# Shaping a minibinder against a Sessilibacter oxidase-family protein

A leucine on a surface loop, sharing its stretch of chain with an aspartate and a valine, marks this site on a pyridoxamine 5'-phosphate oxidase family protein from Sessilibacter corallicola. We follow an 86-residue minibinder as substitutions are tried against it. All structures and outcomes here are computed predictions, with no affinity measurements behind them.

Target: MHANALVTNLEVEIIDFVNSQKSLHLASKDAHGLPYSTYAPFSWENNRFNIIISDLVKHGINLRYNPEISILIIEDEKTAKHLFARKRIQYQVVAECLRKDSPKQQLALNNLKKRLGDQVGMLNKLEDFNVFQLTPIAGRFIKGFGEAYEVIGLNRSVTQLRDGHKFKK

Starting binder: SSDFSFDFFNFNGDDGLAEFANLVVNYILSEDLDRELFDKEKFIRRLLAFAKQGWITREQLIDYIERAAKKLGLPDELWDAYERLR

Co-folded model of the target and the binder:
Amino acid sequence: MHANALVTNLEVEIIDFVNSQKSLHLASKDAHGLPYSTYAPFSWENNRFNIIISDLVKHGINLRYNPEISILIIEDEKTAKHLFARKRIQYQVVAECLRKDSPKQQLALNNLKKRLGDQVGMLNKLEDFNVFQLTPIAGRFIKGFGEAYEVIGLNRSVTQLRDGHKFKK
Amino acid sequence: SSDFSFDFFNFNGDDGLAEFANLVVNYILSEDLDRELFDKEKFIRRLLAFAKQGWITREQLIDYIERAAKKLGLPDELWDAYERLR
């Protein structure tokens, strides 16, 4: 009972945090395996992320070559209480380029429009803009010092790291 | 291949479609471009389509090609693609 209540609260906190952010940091790999850092506006539903990016730019090319990537959603440093313990969530994800006009792509596109605005539909009409779905494999949510939690799987089970590190006041 | 409504351009008029077109091209040019894998023909097709629609001017089209050529360090390849596709 106590463990289940803690997991439920943490899931709500993750949902609230992710919903408070509009962009994710994207760590992709180029065709030579070199890391490449960018960002993208996103939508989120059922623990999957959606982005729309052009395949004329490097990170759009990278996701087709190397679909196993990492993402980071992190609070603004200006509002953070502690620069070394900023609230954040990191996911390992697999990227899938959704086939245009498929039912799956249309659902992702509608979700993106809802969160980011109808102009997303105009981008989708362009040959070079593609919707990618990012499916989490594993994640880590950090709320502050000593408050780190492992987030596991597609159906997402939140596992609190045993005896998380806390600093005494 | 569906009959597609332009309802997405309801706030755009001719000026709004020009603004959209320029925002898209400037977004692409503001990002890092992969010199080896950048699809020069697809980029030129994008610019030509916008120009044919009247959403960018001929002067803007030429400027965008010059900026891309400089950014990639591939002026001959960009201009060759333009000549093939125009």

That leucine is the target's L56, and binder I28, F38, K42 and F43 gather around it. Binder F20 lies on a hydrophobic patch of target M122, L123 and L126, while binder K42, R45 and R46 form salt bridges with target D55, E127 and D128, respectively. Each candidate is compared with the parent, the best design so far, and substitutions always refer to the binder.

## The N-terminal loop and the hydrophobic patch

With D to L at position 3, D to K at position 7 and L to F at position 78 in place, predicted binding rises. D3 has no lasting contact, whereas L3 rests against target F129, and binder F4 picks up target P41. Positions 7 and 78 stay clear of the target. Leucine suits an aromatic surface better than aspartate, though its contribution is not isolated. This candidate becomes the parent.

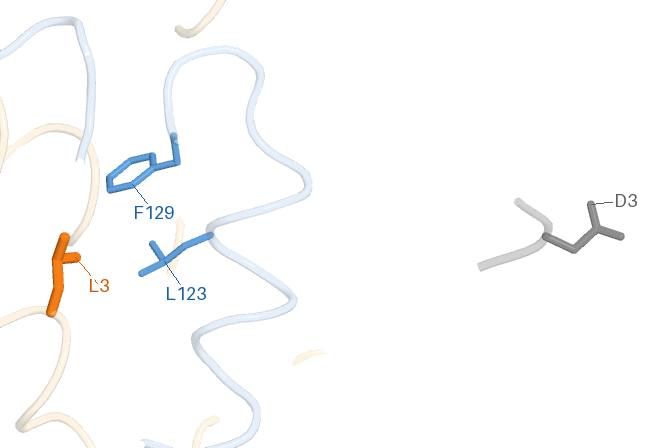
D to L at position 3 near target L123 and F129, with the old binder laid onto the new pose, the old side chain gray, the new one orange and target residues blue. Here and below, any dashes link polar atoms that lie close in one sampled model; a bond that most other predictions lack is treated as absent in the text.

The candidate with F to W at position 20 and F to R at position 38 is predicted to be strongly affinity-lowering. It cannot be placed reliably on the target. In the parent, F20 in helix 1 spans the hydrophobic patch and loop residue F38 meets target L56. Tryptophan may be too bulky, or arginine too polar. The parent stays.

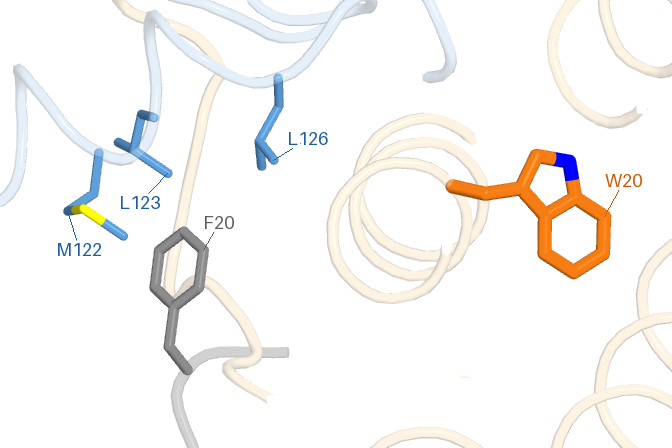
F to W at position 20, overlaid on the parent's pose by target M122, L123 and L126.

When F to V at position 4 and F to H at position 6 enter the parent, modelled binding holds about steady. V4 keeps target P41, trades L123 for L116 and adds a backbone hydrogen bond to Q119. H6 only grazes Q119, which F6 lies against. The loop seems adaptable, but neither substitution is kept.

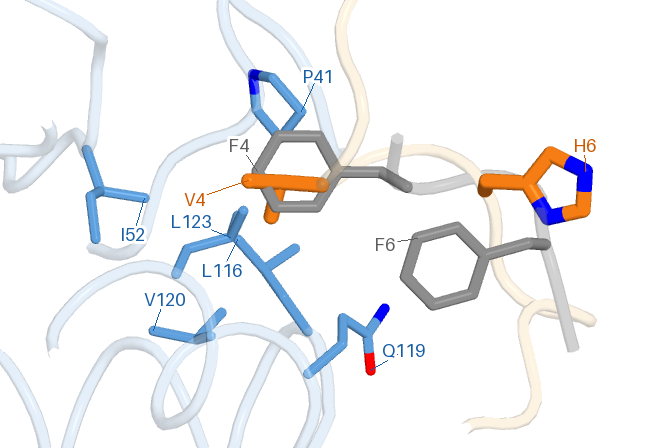
F to V at position 4 and F to H at position 6, with target P41, L116, Q119 and L123.

## Around target L56 and V57

After F to W at position 43 and R to E at position 46, both in helix 2, the modelled interface is plausibly much less stable. Its geometry is uncertain. Tryptophan could crowd target L56, where F43 sits, and glutamate replaces the salt bridge partner of target D128 with a like charge. Both are dropped.

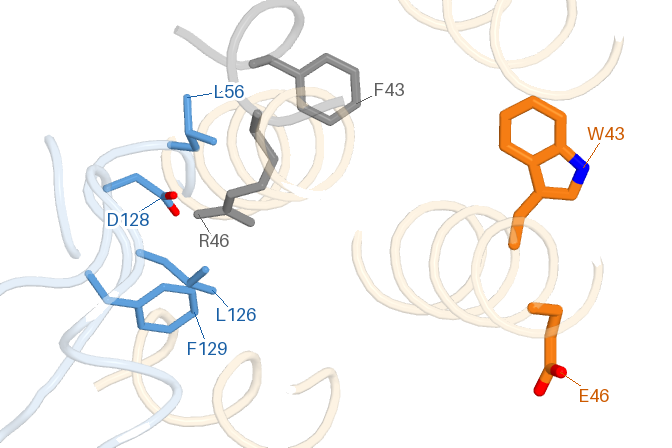
F to W at position 43 and R to E at position 46, overlaid on the parent's pose by target L56 and D128.

Modelled with the target, the candidate carrying L to F at position 3, L to H at position 33 and K to A at position 42 seems a far weaker binder. No dependable arrangement emerges, and the parent stands. Alanine cannot reproduce K42's salt bridge to target D55 or its reach across L56, E127 and D128. The other substitutions alter hydrophobic contacts, L3 with target F129 and L33 with V57, so the cause may be shared.

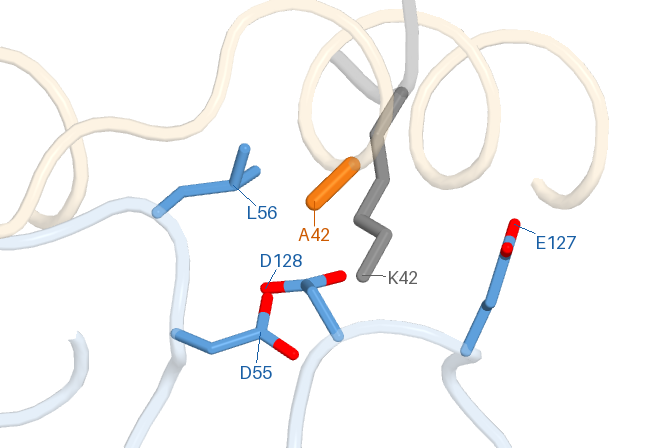
K to A at position 42, overlaid on the parent's pose by target D55, L56, E127 and D128.

With D to G at position 34, D to H at position 39 and L to F at position 85, predicted binding falls sharply. The binder's placement is unresolved. Loop residues D34 and D39 only brush target I61 and L56, and L85 has no lasting contact, so the contacts do not explain the loss. The candidate is discarded.

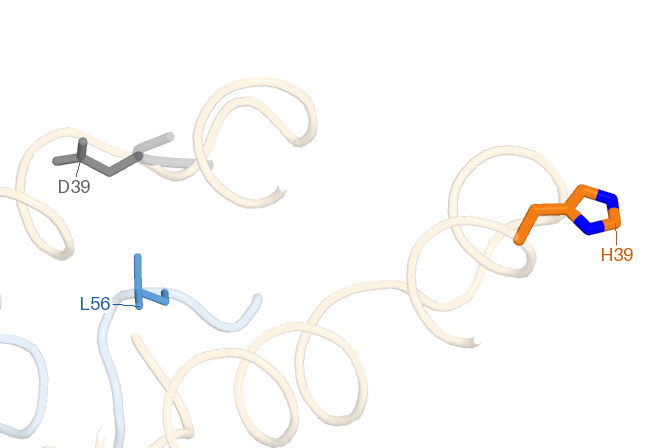
D to H at position 39, overlaid on the parent's pose by target L56.

Combining F to S at position 6, I to H at position 28 and F to V at position 43 is predicted to lower affinity greatly. The modelled complex is unreliable. In the parent, F6 covers target Q119, I28 meets L56 and V57, and F43 also meets L56. Making these side chains smaller or more polar plausibly weakens their hydrophobic packing. None is retained.

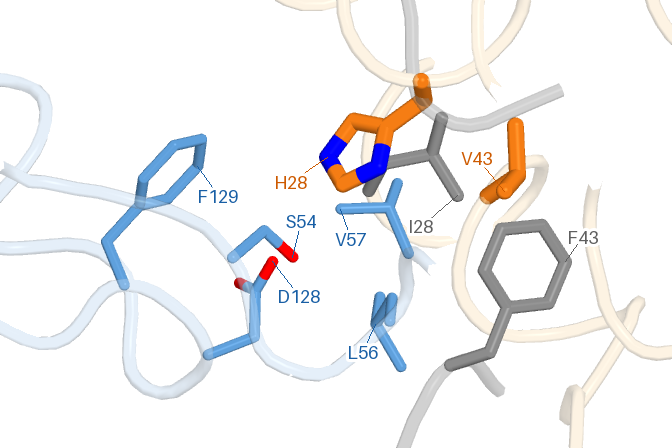
I to H at position 28 and F to V at position 43, with target L56 and V57.

When I to M at position 28 and E to D at position 36 are introduced, computed binding declines steeply. Yet M28, in helix 1, still touches target L56 and V57, and position 36 loses only a glancing contact with target H32. Branched isoleucine may fit better than flexible methionine, but the contacts leave the drop unexplained. The parent is unchanged.

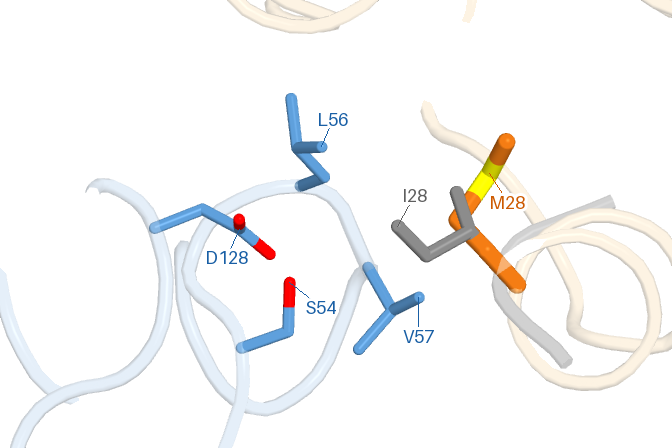
I to M at position 28, with target S54, L56, V57 and D128.

The predicted interface after S to P at position 1, F to H at position 43 and R to Y at position 46 is much less stable. Its structure is too uncertain to read. S1 only skims target Y39, so the likelier causes are a polar histidine beside target L56 and the loss of a positive charge at D128. The candidate is set aside.

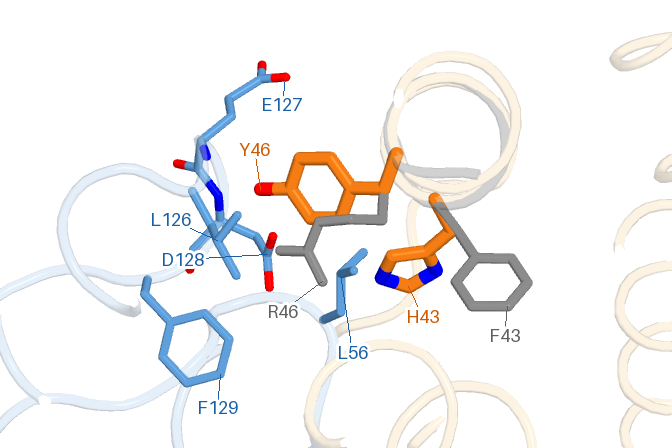
F to H at position 43 and R to Y at position 46, overlaid on the parent's pose by target L56, L126 and D128.

The candidate with L to F at position 17, L to M at position 37 and F to I at position 43 appears far weaker in the modelled complex. Locally, little looks amiss: F17 meets target M122 more fully, M37 adds Y65 to I61, and I43 keeps L56. Elsewhere, binder L3 gains target L123 while binder F11 loses Q119. Position 43 may need phenylalanine's shape, but these contacts do not settle it. The parent remains.

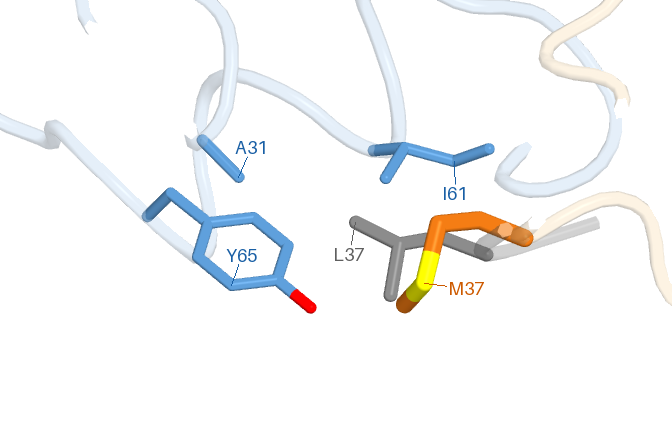
L to M at position 37, with target A31, I61 and Y65.

## Helix 2 and the acidic edge

With F to Q at position 6 and R to H at position 46, predicted binding falls. Q6 lets go of target Q119. H46 lies against target L126, E127 and D128, with a hydrogen bond to D128 replacing the salt bridge. Either substitution could be responsible, and neither is kept.

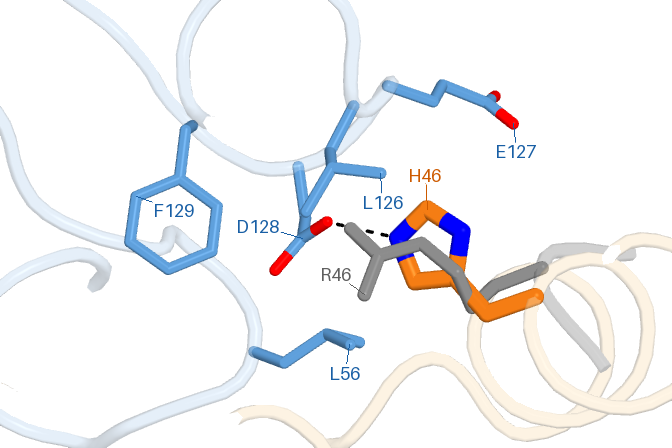
R to H at position 46, with target L126, E127 and D128.

The set of L to E at position 3, L to V at position 37 and K to L at position 42 is computed to be strongly affinity-lowering. E3 leaves target F129, while V37 touches both I61 and Y65. L42 keeps lysine's contacts with target L56, E127 and D128 but cannot pair with D55, which suggests that the charge matters. Binder I28 and L33 also lose target V57. The parent stays.

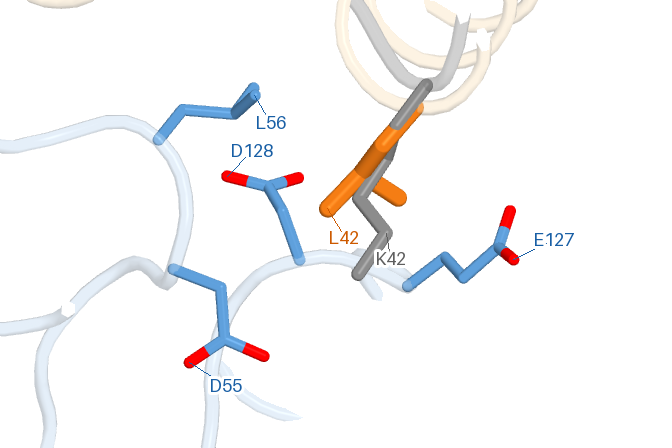
K to L at position 42, with target D55, L56, E127 and D128.

When F to L at position 20 and R to N at position 46 are introduced, predicted binding improves. L20 keeps target M122 and L123, and N46 hydrogen-bonds to D128, though both lose L126. Binder L17 settles against target M122, and binder D34 against K58. The salt bridge at position 46 thus looks dispensable, and a compact amide may fit better than histidine's ring, although different substitutions accompany each. This is the new parent.

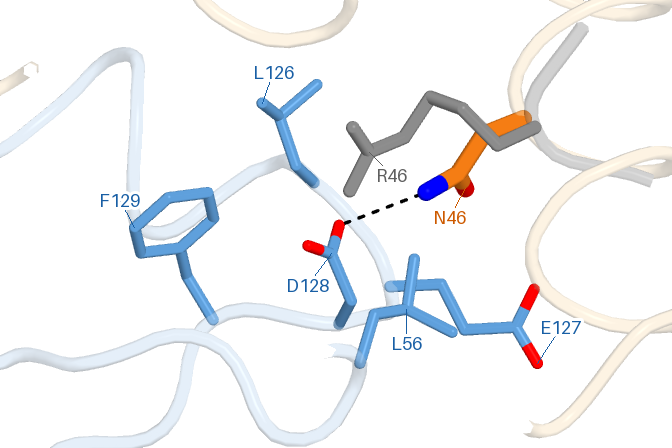
R to N at position 46, with target L126, E127 and D128.

## The binder's loops and helix 1

After F to M at position 4, D to L at position 32 and F to L at position 43, the computed interface is plausibly far less stable. No trustworthy placement is found. In the parent, F4 touches target P41, D32 forms a salt bridge with K58, and F43 meets L56. Losing the charge pair or the ring at position 43 seems the likelier cause, since an earlier candidate tolerates valine at position 4. All are dropped.

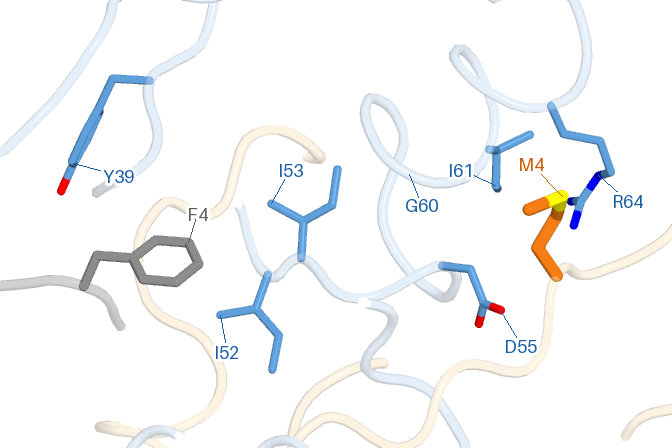
F to M at position 4, overlaid on the parent's pose by target Y39, I52 and I61.

Modelled in complex, the candidate with L to F at position 20 and L to G at position 23 seems a stronger binder. The restored F20 reaches target L126 again, alongside M122 and L123. Position 23 has no lasting target contact either way, so any effect of glycine is probably indirect. Binder W55 gains target M122, while binder L17 loses M122 and V24 loses F129. Both substitutions are kept.

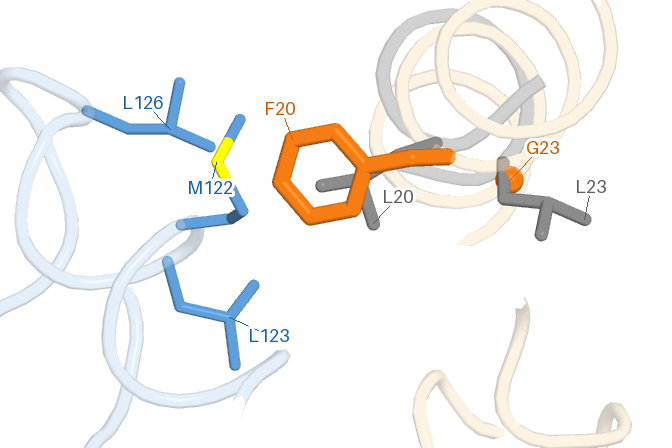
L to F at position 20 and L to G at position 23, with target M122, L123 and L126.

## The whole interface

This candidate is the best overall, with a confidently modelled interface and predicted binding far better than the start. It differs from the start by L3, K7, G23, N46 and F78. Of these, only N46 has a steady target contact in its model.

Final binder: SSLFSFKFFNFNGDDGLAEFANGVVNYILSEDLDRELFDKEKFIRNLLAFAKQGWITREQLIDYIERAAKKLGLPDEFWDAYERLR

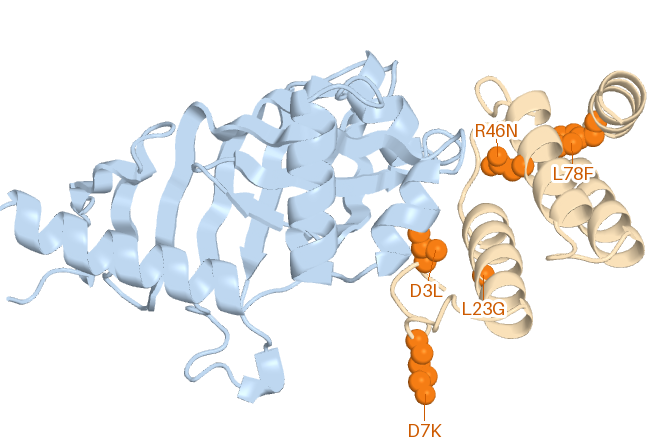
The final complex, with the target pale blue, the binder pale orange and side chains that differ from the start as orange spheres.

The predictions favor hydrophobic cover on two parts of this target. Its L56 and V57 are enclosed by binder I28, L33, F38 and F43, with L37 nearby on target I61 and Y65. Its M122, L123 and L126 take phenylalanine at position 20, supported by binder F4, F11, V24, F50 and W55. Around these patches, the favored design pairs binder K42 with target D55, R45 with E127 and D32 with K58, and offers D128 a neutral hydrogen bond donor, N46.

The predictions argue against replacing F43, I28 or K42, putting tryptophan at position 20, placing an acid opposite target D128, or adding polar groups over L56 and V57. Every candidate changing F43 is predicted to bind far worse, even with another hydrophobic residue there. Because substitutions always come in groups, each of these preferences remains an inference.